The target is a GYD domain-containing protein from Methanotrichaceae.

Target sequence: MKNYIMLTTLTEEGSRTVKNQPERILQVNKAVESWGAKIVGQYALFGPYDFLTLLQADDDMTILKIAAELGSRGTLKTMTLPAVTIDEFVKGISE

Starting nanobody, numbered sequentially along the chain: QVQLQQSGGGLVQAGGSLRLSCAASGRTDALSATGWFRQAPGKEREFVGGIDLVSGSTTYADSVRGRFTISRDDAKATVYLQMNSLKPEDTAVYYCATGLYTDDVEREEYYEIWGQGTQVTVSS

Co-folded model of the target and the binder:
């Protein structure tokens, strides 16, 4: 299991959808999990991004395909960062 | 995994009615839309109508608006296409389709799972 941080920005169209039907966020989460990721946490944000989603998946290609699918409809854009936990980082640097 | 089973086609005289069914099985709670498409011999497959399963909104092609109605039974995970005032030009193989991330019900390429097709023949 690898960790990823996905930051999402809604387009104008995406913002209207969320305002009118906020439950669609939960439906999209089900699609993401059906495509092979586990959602560990998710937050609505202030600032230049609208959502942060913590994802786990077995490989990078799974996350790349999810990001491509999510971005294909003109409702959102993503920035996805591979990540390790602080405990993993400390252990790895100390070796 | 989701599978679709279609039923309800057949032969009907012009002016008649048919109801098509599209029953989903498997993990149906994640489905976001159901669309109906049709393909007449020698023609490209075309959108007929669809339902957004999150909002409940329905959309219809101009050629069927006012004659066709989409409804659903969530308990049975089934979507219906009621076809009234049928015309010979409605003769086609009808397909239902569904997907997990389909927020534009008219976009054929957004559908991941397709039913087997059912023949509708409208005689003059």
């Amino acid at each position: 299991m690898k960790n990823y941080i996905m930051l999402t920005t809604l387009t104008e169209e995406g913002s209207r959808t969320v305002k009118n039907q906020p439950e669609r966020i939960l439906q999209v989460n089900k699609a993401v999990e059906s495509w092979g990721a586990k959602i560990v946490g998710q937050y609505a944000l202030f600032g230049p991004y609208d959502f942060l989603t913590l994802l786990q998946a077995d490989d990078d290609m799974t996350i790349l395909k999810i990001a491509a699918e999510l971005g294909s409809r003109g409702t959102l854009k993503t920035m996805t960062l591979p990540a390790v936990t602080i405990d993993e980082f400390v252990k790895g640097i100390s070796e | 995994q989701v599978q679709l089973q279609q039923s309800g086609g057949g032969l009907v005289q012009a002016g008649g009615s048919l109801r098509l069914s599209c029953a989903a099985s498997g993990r149906t709670d994640a489905l976001s839309a159901t669309g109906w498409f049709r393909q007449a011999p020698g023609k490209e497959r075309e959108f007929v109508g669809g339902i957004d399963l999150v909002s409940g909104s329905t959309t219809y092609a101009d050629s069927v608006r006012g004659r066709f109605t989409i409804s659903r039974d969530d308990a049975k995970a089934t979507v219906y296409l009621q076809m009234n005032s049928l015309k010979p030009e409605d003769t086609a193989v009808y397909y239902c389709a569904t997907g997990l991330y389909t927020d534009d019900v008219e976009r054929e390429e957004y559908y991941e799972i397709w039913g087997q097709g059912t023949q509708v023949t409208v005689s003059s």

All structures and outcomes here are predictions from models, untested by experiment.

## Trial 1: The CDR3 tyrosines

The binder mutations are Tyr101→Trp/Tyr110→Gln. Tyr101 lies against the target's Val28, Trp35, Glu69, Leu70 and Arg73, hydrogen-bonding to Leu70's backbone and, through its own backbone, to Arg73. Tyr110 also rests on Arg73.

The variant ranks lower, with no reliable binding mode, so the starting design remains the baseline. Tryptophan may be too bulky, or glutamine a poor substitute for a ring.

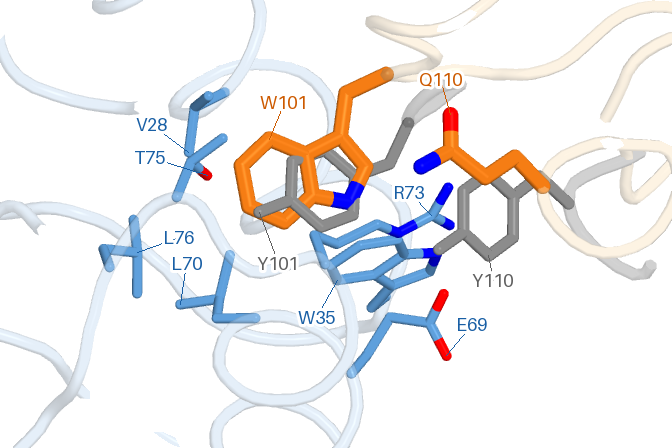
Tyr101→Trp/Tyr110→Gln near target Trp35, Leu70 and Arg73, with old side chains gray, new ones orange and target residues blue. Dashes in these pictures mark polar contacts in a single prediction; the discussion ignores those that don't recur across predictions.

## Trial 2: Positions 31 and 109

In Leu31→Ile/Glu109→Asp, the CDR1 leucine has a backbone hydrogen bond to target Gln27, while the CDR3 glutamate has no lasting contact.

The pair outperforms in silico and becomes the baseline. Ile31 only grazes Gln27, Asp109 stays unengaged, and binder Asp29 now meets target Lys30. CDR1 may settle differently, but the contacts do not clearly explain the gain.

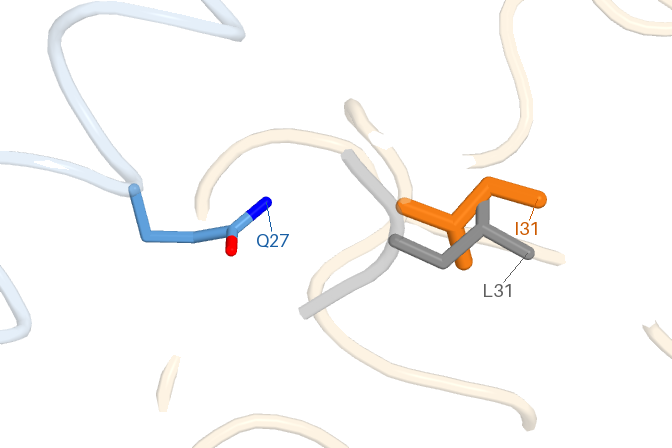
Leu31→Ile beside target Gln27.

## Trial 3: Charges in CDR3

Asp103→Phe/Arg107→Glu replaces an aspartate that brushes target Thr17 and Arg24, and an arginine with no steady partner.

This ranks far lower, and the complex becomes uncertain. Even lightly engaged residues may help shape a loop.

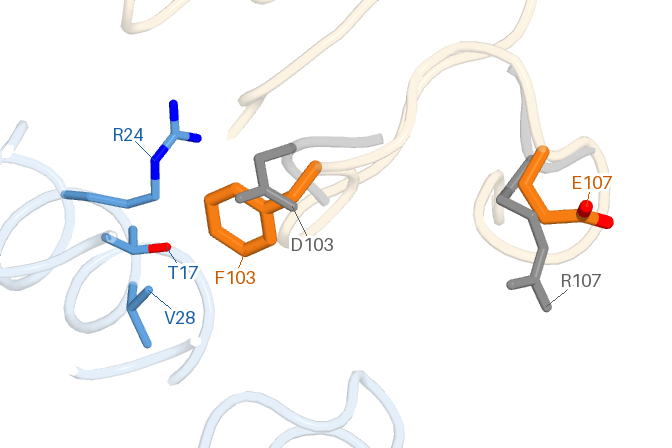
Asp103→Phe/Arg107→Glu, overlaid on the baseline pose, with target Thr17, Arg24 and Val28.

## Trial 4: Positions 102 and 110

Thr102→Asp/Tyr110→Glu places acids in CDR3, where Thr102 skims target Arg24 and Arg73 and Tyr110 leans on Arg73.

It underperforms badly in silico, leaving no dependable pose. Opposite charge may not replace the broad surface a ring offers arginine.

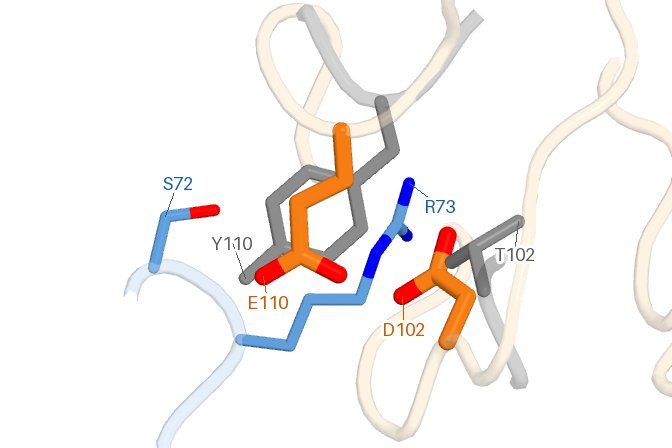
Thr102→Asp/Tyr110→Glu near target Ser72 and Arg73.

## Trial 5: CDR2 and CDR3

Next comes Val54→Leu/Leu100→Tyr/Asp103→Pro. In the baseline, CDR2's Val54 contacts target Arg24 and Gln27, Leu100 meets Trp35, and Asp103 brushes Thr17 and Arg24.

The trio ranks higher and is carried forward. Leu54 lies against the target's Glu23 and Arg24, Tyr100 spans Ala31, Ser34 and Trp35, and Pro103 meets Arg73 and Thr75. Binder Asp29 trades packing for a salt bridge with Lys30, and binder Glu112 gains one with Arg73, while binder Asp29 and Ala30 lose backbone hydrogen bonds to Gln27. Wider coverage of the target's helices and a stiffer CDR3 could both help, though no mutation can be credited separately.

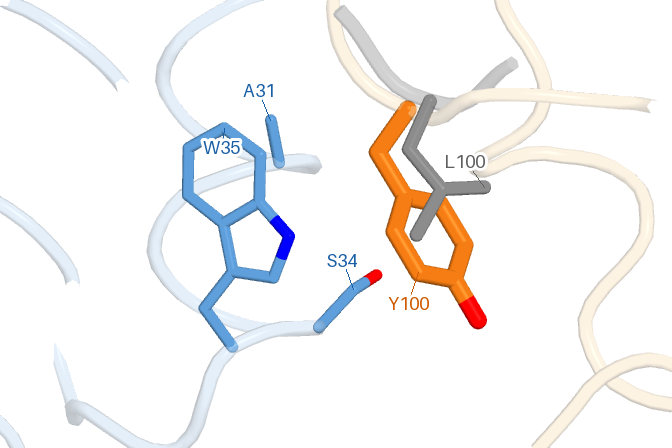
Leu100→Tyr beside target Ala31, Ser34 and Trp35.

## Trial 6: Positions 100 and 110

Tyr100→Trp/Tyr110→Asp alters the ring covering target Ala31, Ser34 and Trp35, and the ring against Arg73.

The design ranks far below the baseline and cannot be placed reliably. Tryptophan may crowd the helix, or aspartate leave Arg73 uncovered.

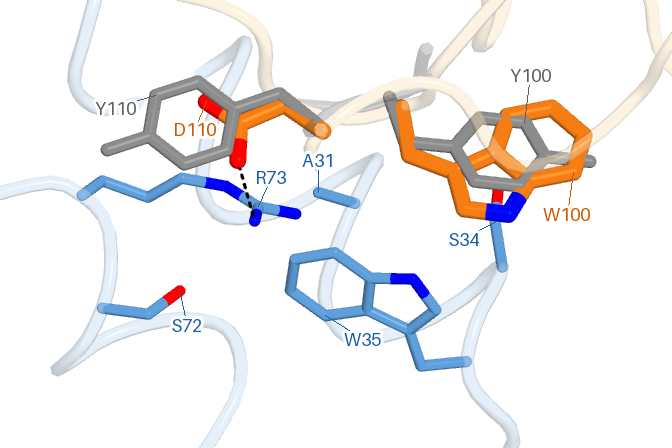
Tyr100→Trp/Tyr110→Asp with target Ala31, Ser34, Trp35 and Arg73.

## Trial 7: CDR1 and position 101

The mutations are Ala30→Gly/Ser32→Thr/Tyr101→Phe. Ala30 grazes target Lys30 and Ser34, and Ser32 contacts Gln27. Tyr101 sits among Val28, Trp35, Leu70 and Arg73, now hydrogen-bonding to Thr75.

The variant underperforms heavily in silico, its pose uncertain. Phenylalanine lacks tyrosine's hydrogen-bonding hydroxyl, but the CDR1 changes could also be responsible.

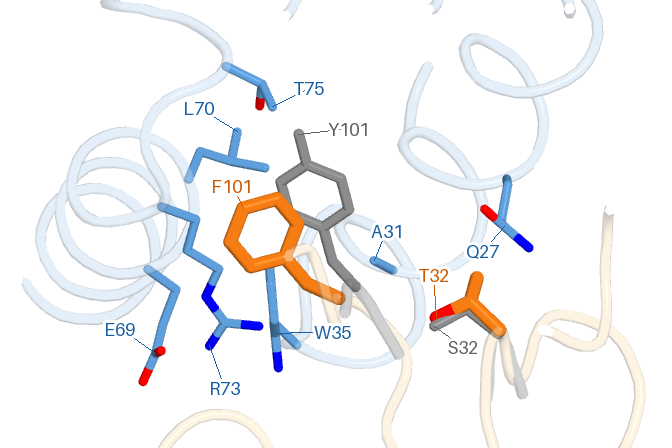
Ser32→Thr/Tyr101→Phe, overlaid on the baseline pose, with target Gln27, Trp35, Leu70 and Thr75.

## Trial 8: Position 110

Tyr110→Ile, on its own, replaces the ring resting on target Arg73.

It ranks much lower, without a trustworthy complex. Here the loss belongs to one mutation, so hydrophobicity alone seems insufficient: a branched side chain probably cannot match tyrosine's reach and flat face against arginine.

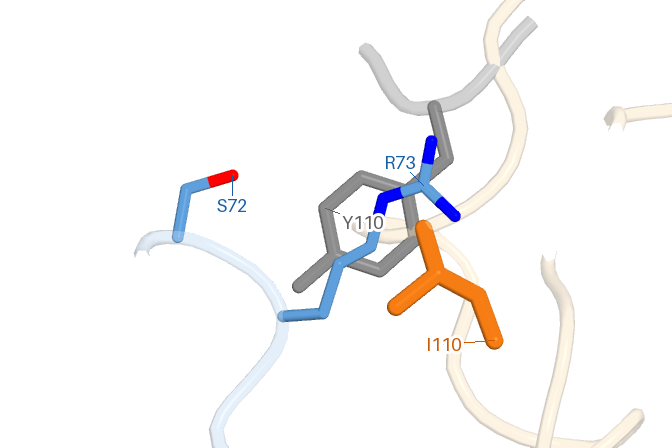
Tyr110→Ile near target Ser72 and Arg73.

## Trial 9: Positions 30 and 101

Ala30→Gln/Tyr101→Leu enlarges a residue just reaching target Lys30 and Ser34, and shrinks the one nestled between Val28, Trp35, Leu70 and Arg73.

The ranking falls far lower, and no pose is convincing. Leucine may underfill the site, or glutamine crowd CDR1.

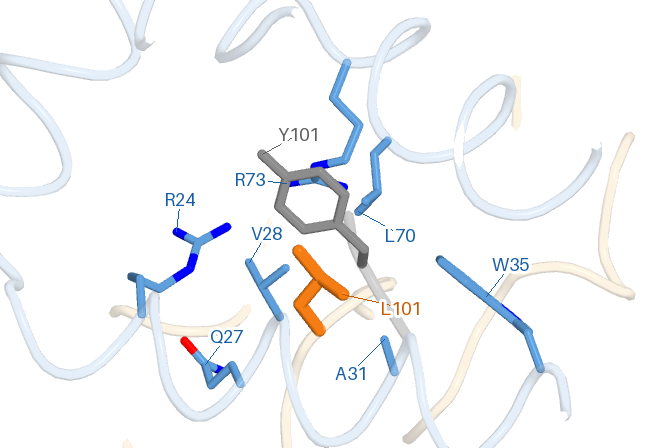
Tyr101→Leu among target Val28, Trp35, Leu70 and Arg73.

## Trial 10: Positions 54 and 112

In Leu54→Trp/Glu112→Met, the leucine touches target Glu23 and Arg24. The CDR3 glutamate hydrogen-bonds to Trp35 and pairs with Arg73, but sits near the like-charged Glu69.

This underperforms greatly in silico, with the binder's placement unresolved. Methionine gives up the carboxylate's polar bonds, and tryptophan may not fit at 54.

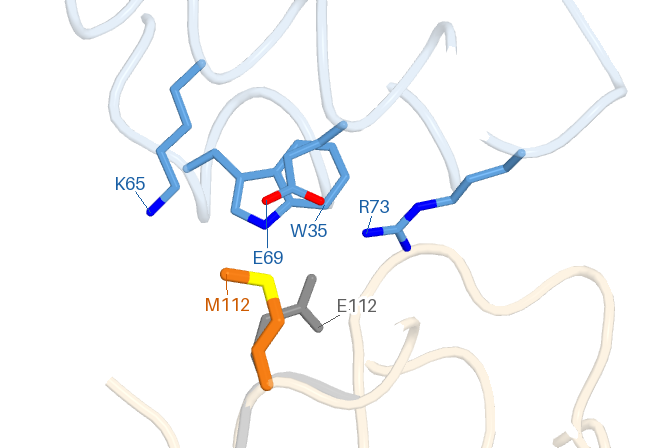
Glu112→Met, overlaid on the baseline pose, with target Trp35, Glu69 and Arg73.

## Trial 11: Along CDR3

Tyr101→Phe/Pro103→Tyr/Glu112→Asp changes the tyrosine bonded to target Thr75, the proline against Arg73 and Thr75, and the glutamate linking Trp35 and Arg73.

The combination ranks far lower and yields no credible pose. Losing the hydroxyl or proline's rigidity could matter, but this trial cannot separate the mutations.

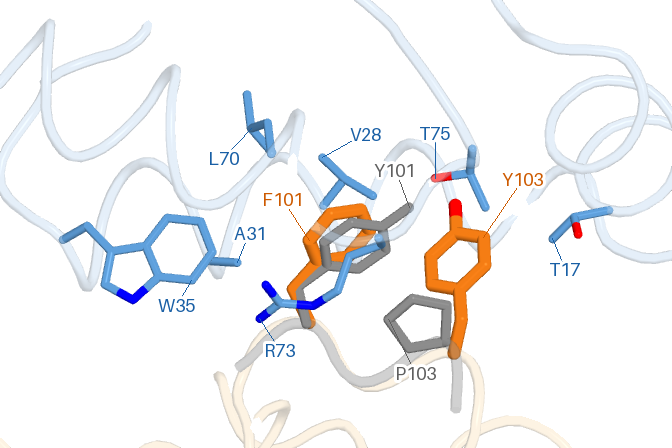
Tyr101→Phe/Pro103→Tyr near target Trp35, Leu70, Arg73 and Thr75.

## Trial 12: Positions 101 and 103

Tyr101→Glu/Pro103→Gly replaces the ring among target Val28, Trp35 and Leu70, and the proline beside Arg73 and Thr75.

Against the baseline it ranks much lower, with an ill-defined complex. A charge in nonpolar surroundings is probably costly, and glycine may loosen the loop.

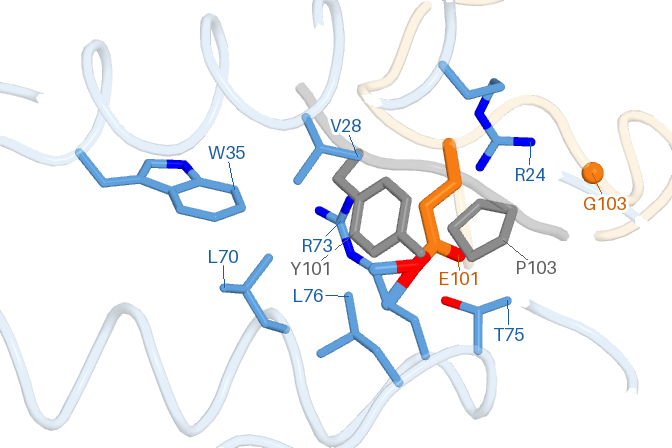
Tyr101→Glu/Pro103→Gly with target Val28, Trp35, Leu70, Arg73 and Thr75.

## Trial 13: Rings in CDR3

Tyr100→Asp/Tyr101→His/Tyr110→Phe changes the tyrosines that together cover target Val28, Ala31, Ser34, Trp35, Leu70 and Arg73.

The variant underperforms severely in silico, and its docking is doubtful. Reduced coverage is a likely cause, though phenylalanine's share at 110 is unknown.

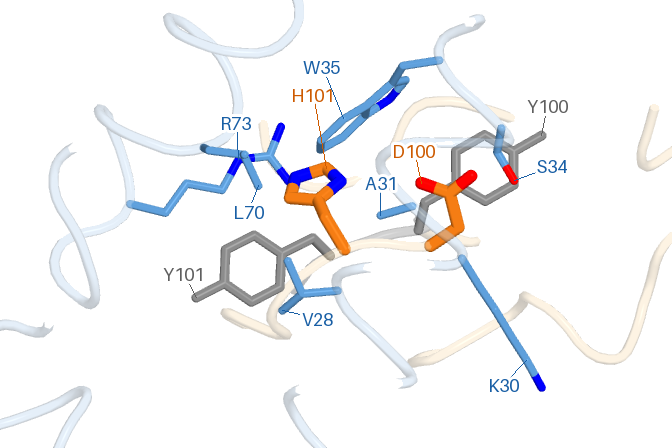
Tyr100→Asp/Tyr101→His, overlaid on the baseline pose, with target Val28, Ala31, Trp35 and Leu70.

## Trial 14: Position 29

Asp29→Thr substitutes the CDR1 residue that forms a salt bridge with target Lys30.

This single mutation ranks far lower, leaving no secure pose. Neutral threonine cannot keep the charge pair, which suggests that the bridge helps anchor CDR1.

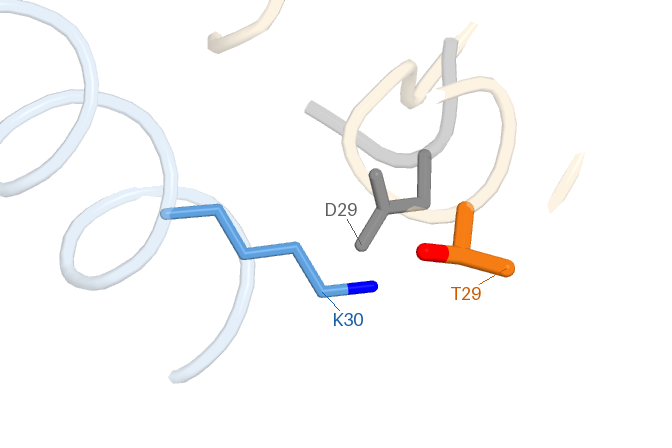
Asp29→Thr beside target Lys30.

## Trial 15: Tyr100 and Tyr110

Tyr100→Ile/Tyr110→His puts smaller residues where tyrosines meet the target's Ala31, Ser34, Trp35 and Arg73.

The pair underperforms by a wide margin in silico, and no clear binding mode emerges. Both replacements probably cover too little surface.

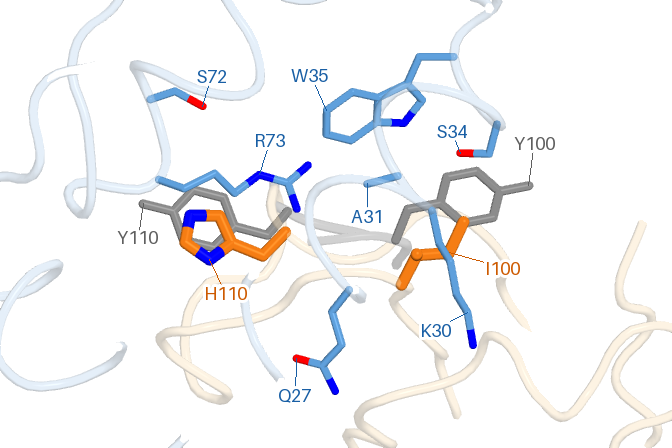
Tyr100→Ile/Tyr110→His with target Ala31, Ser34, Trp35 and Arg73.

## Trial 16: Position 112

Glu112→Asp, now alone, shortens the acid that bonds to target Trp35 and Arg73 while lying near Glu69.

It outperforms in silico and becomes the baseline. Asp112 keeps the hydrogen bond to Trp35 and also lies against it, while both the Arg73 salt bridge and the close approach to Glu69 disappear. Less repulsion and a snugger fit plausibly outweigh the lost bridge. The loss in trial 11 therefore probably involves its other mutations.

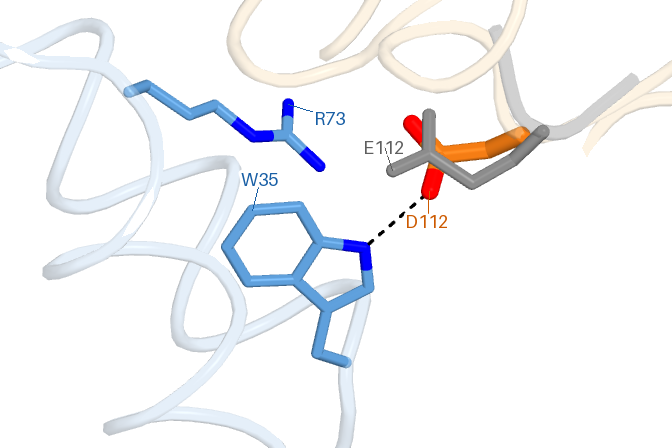
Glu112→Asp near target Trp35 and Arg73.

## What the predictions favor

The best design carries Leu31→Ile/Val54→Leu/Leu100→Tyr/Asp103→Pro/Glu109→Asp/Glu112→Asp. It ranks far higher than the start, with a confidently predicted interface.

Final sequence: QVQLQQSGGGLVQAGGSLRLSCAASGRTDAISATGWFRQAPGKEREFVGGIDLLSGSTTYADSVRGRFTISRDDAKATVYLQMNSLKPEDTAVYYCATGYYTPDVEREDYYDIWGQGTQVTVSS

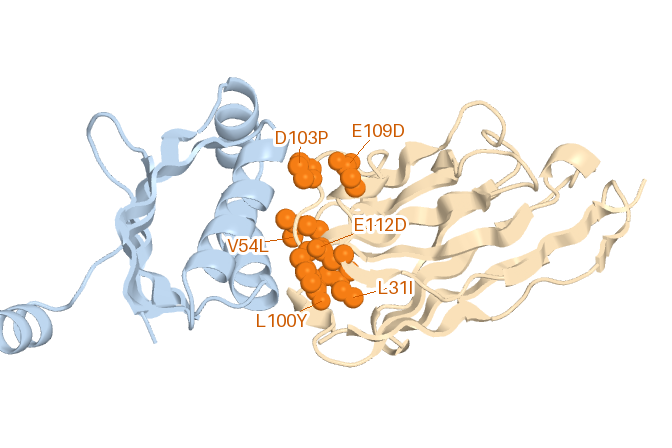
The final complex, with the target pale blue, the binder pale orange and side chains that differ from the start as orange spheres.

The predictions favor CDR3 tyrosines over the target's helices: Tyr100 across Ala31, Ser34 and Trp35, Tyr101 among Val28, Trp35, Leu70 and Arg73, and Tyr110 against Arg73. Every variant replacing one ranks lower, though only Tyr110 is tested alone.

They also favor well-placed acids on the binder: Asp29 opposite target Lys30, and a short Asp112 at Trp35, clear of Glu69. Binder Asp52, never varied, pairs with target Arg24. Compact binder residues complete the interface, with Ser32 at Gln27, Leu54 at Glu23 and Arg24, and Pro103 at Arg73 and Thr75.

The changes to avoid, by these predictions, are neutralizing binder position 29 and trading the tyrosines for acidic or aliphatic side chains. Tryptophan at binder position 54, 100 or 101 also looks unpromising, although it is only tried alongside other mutations.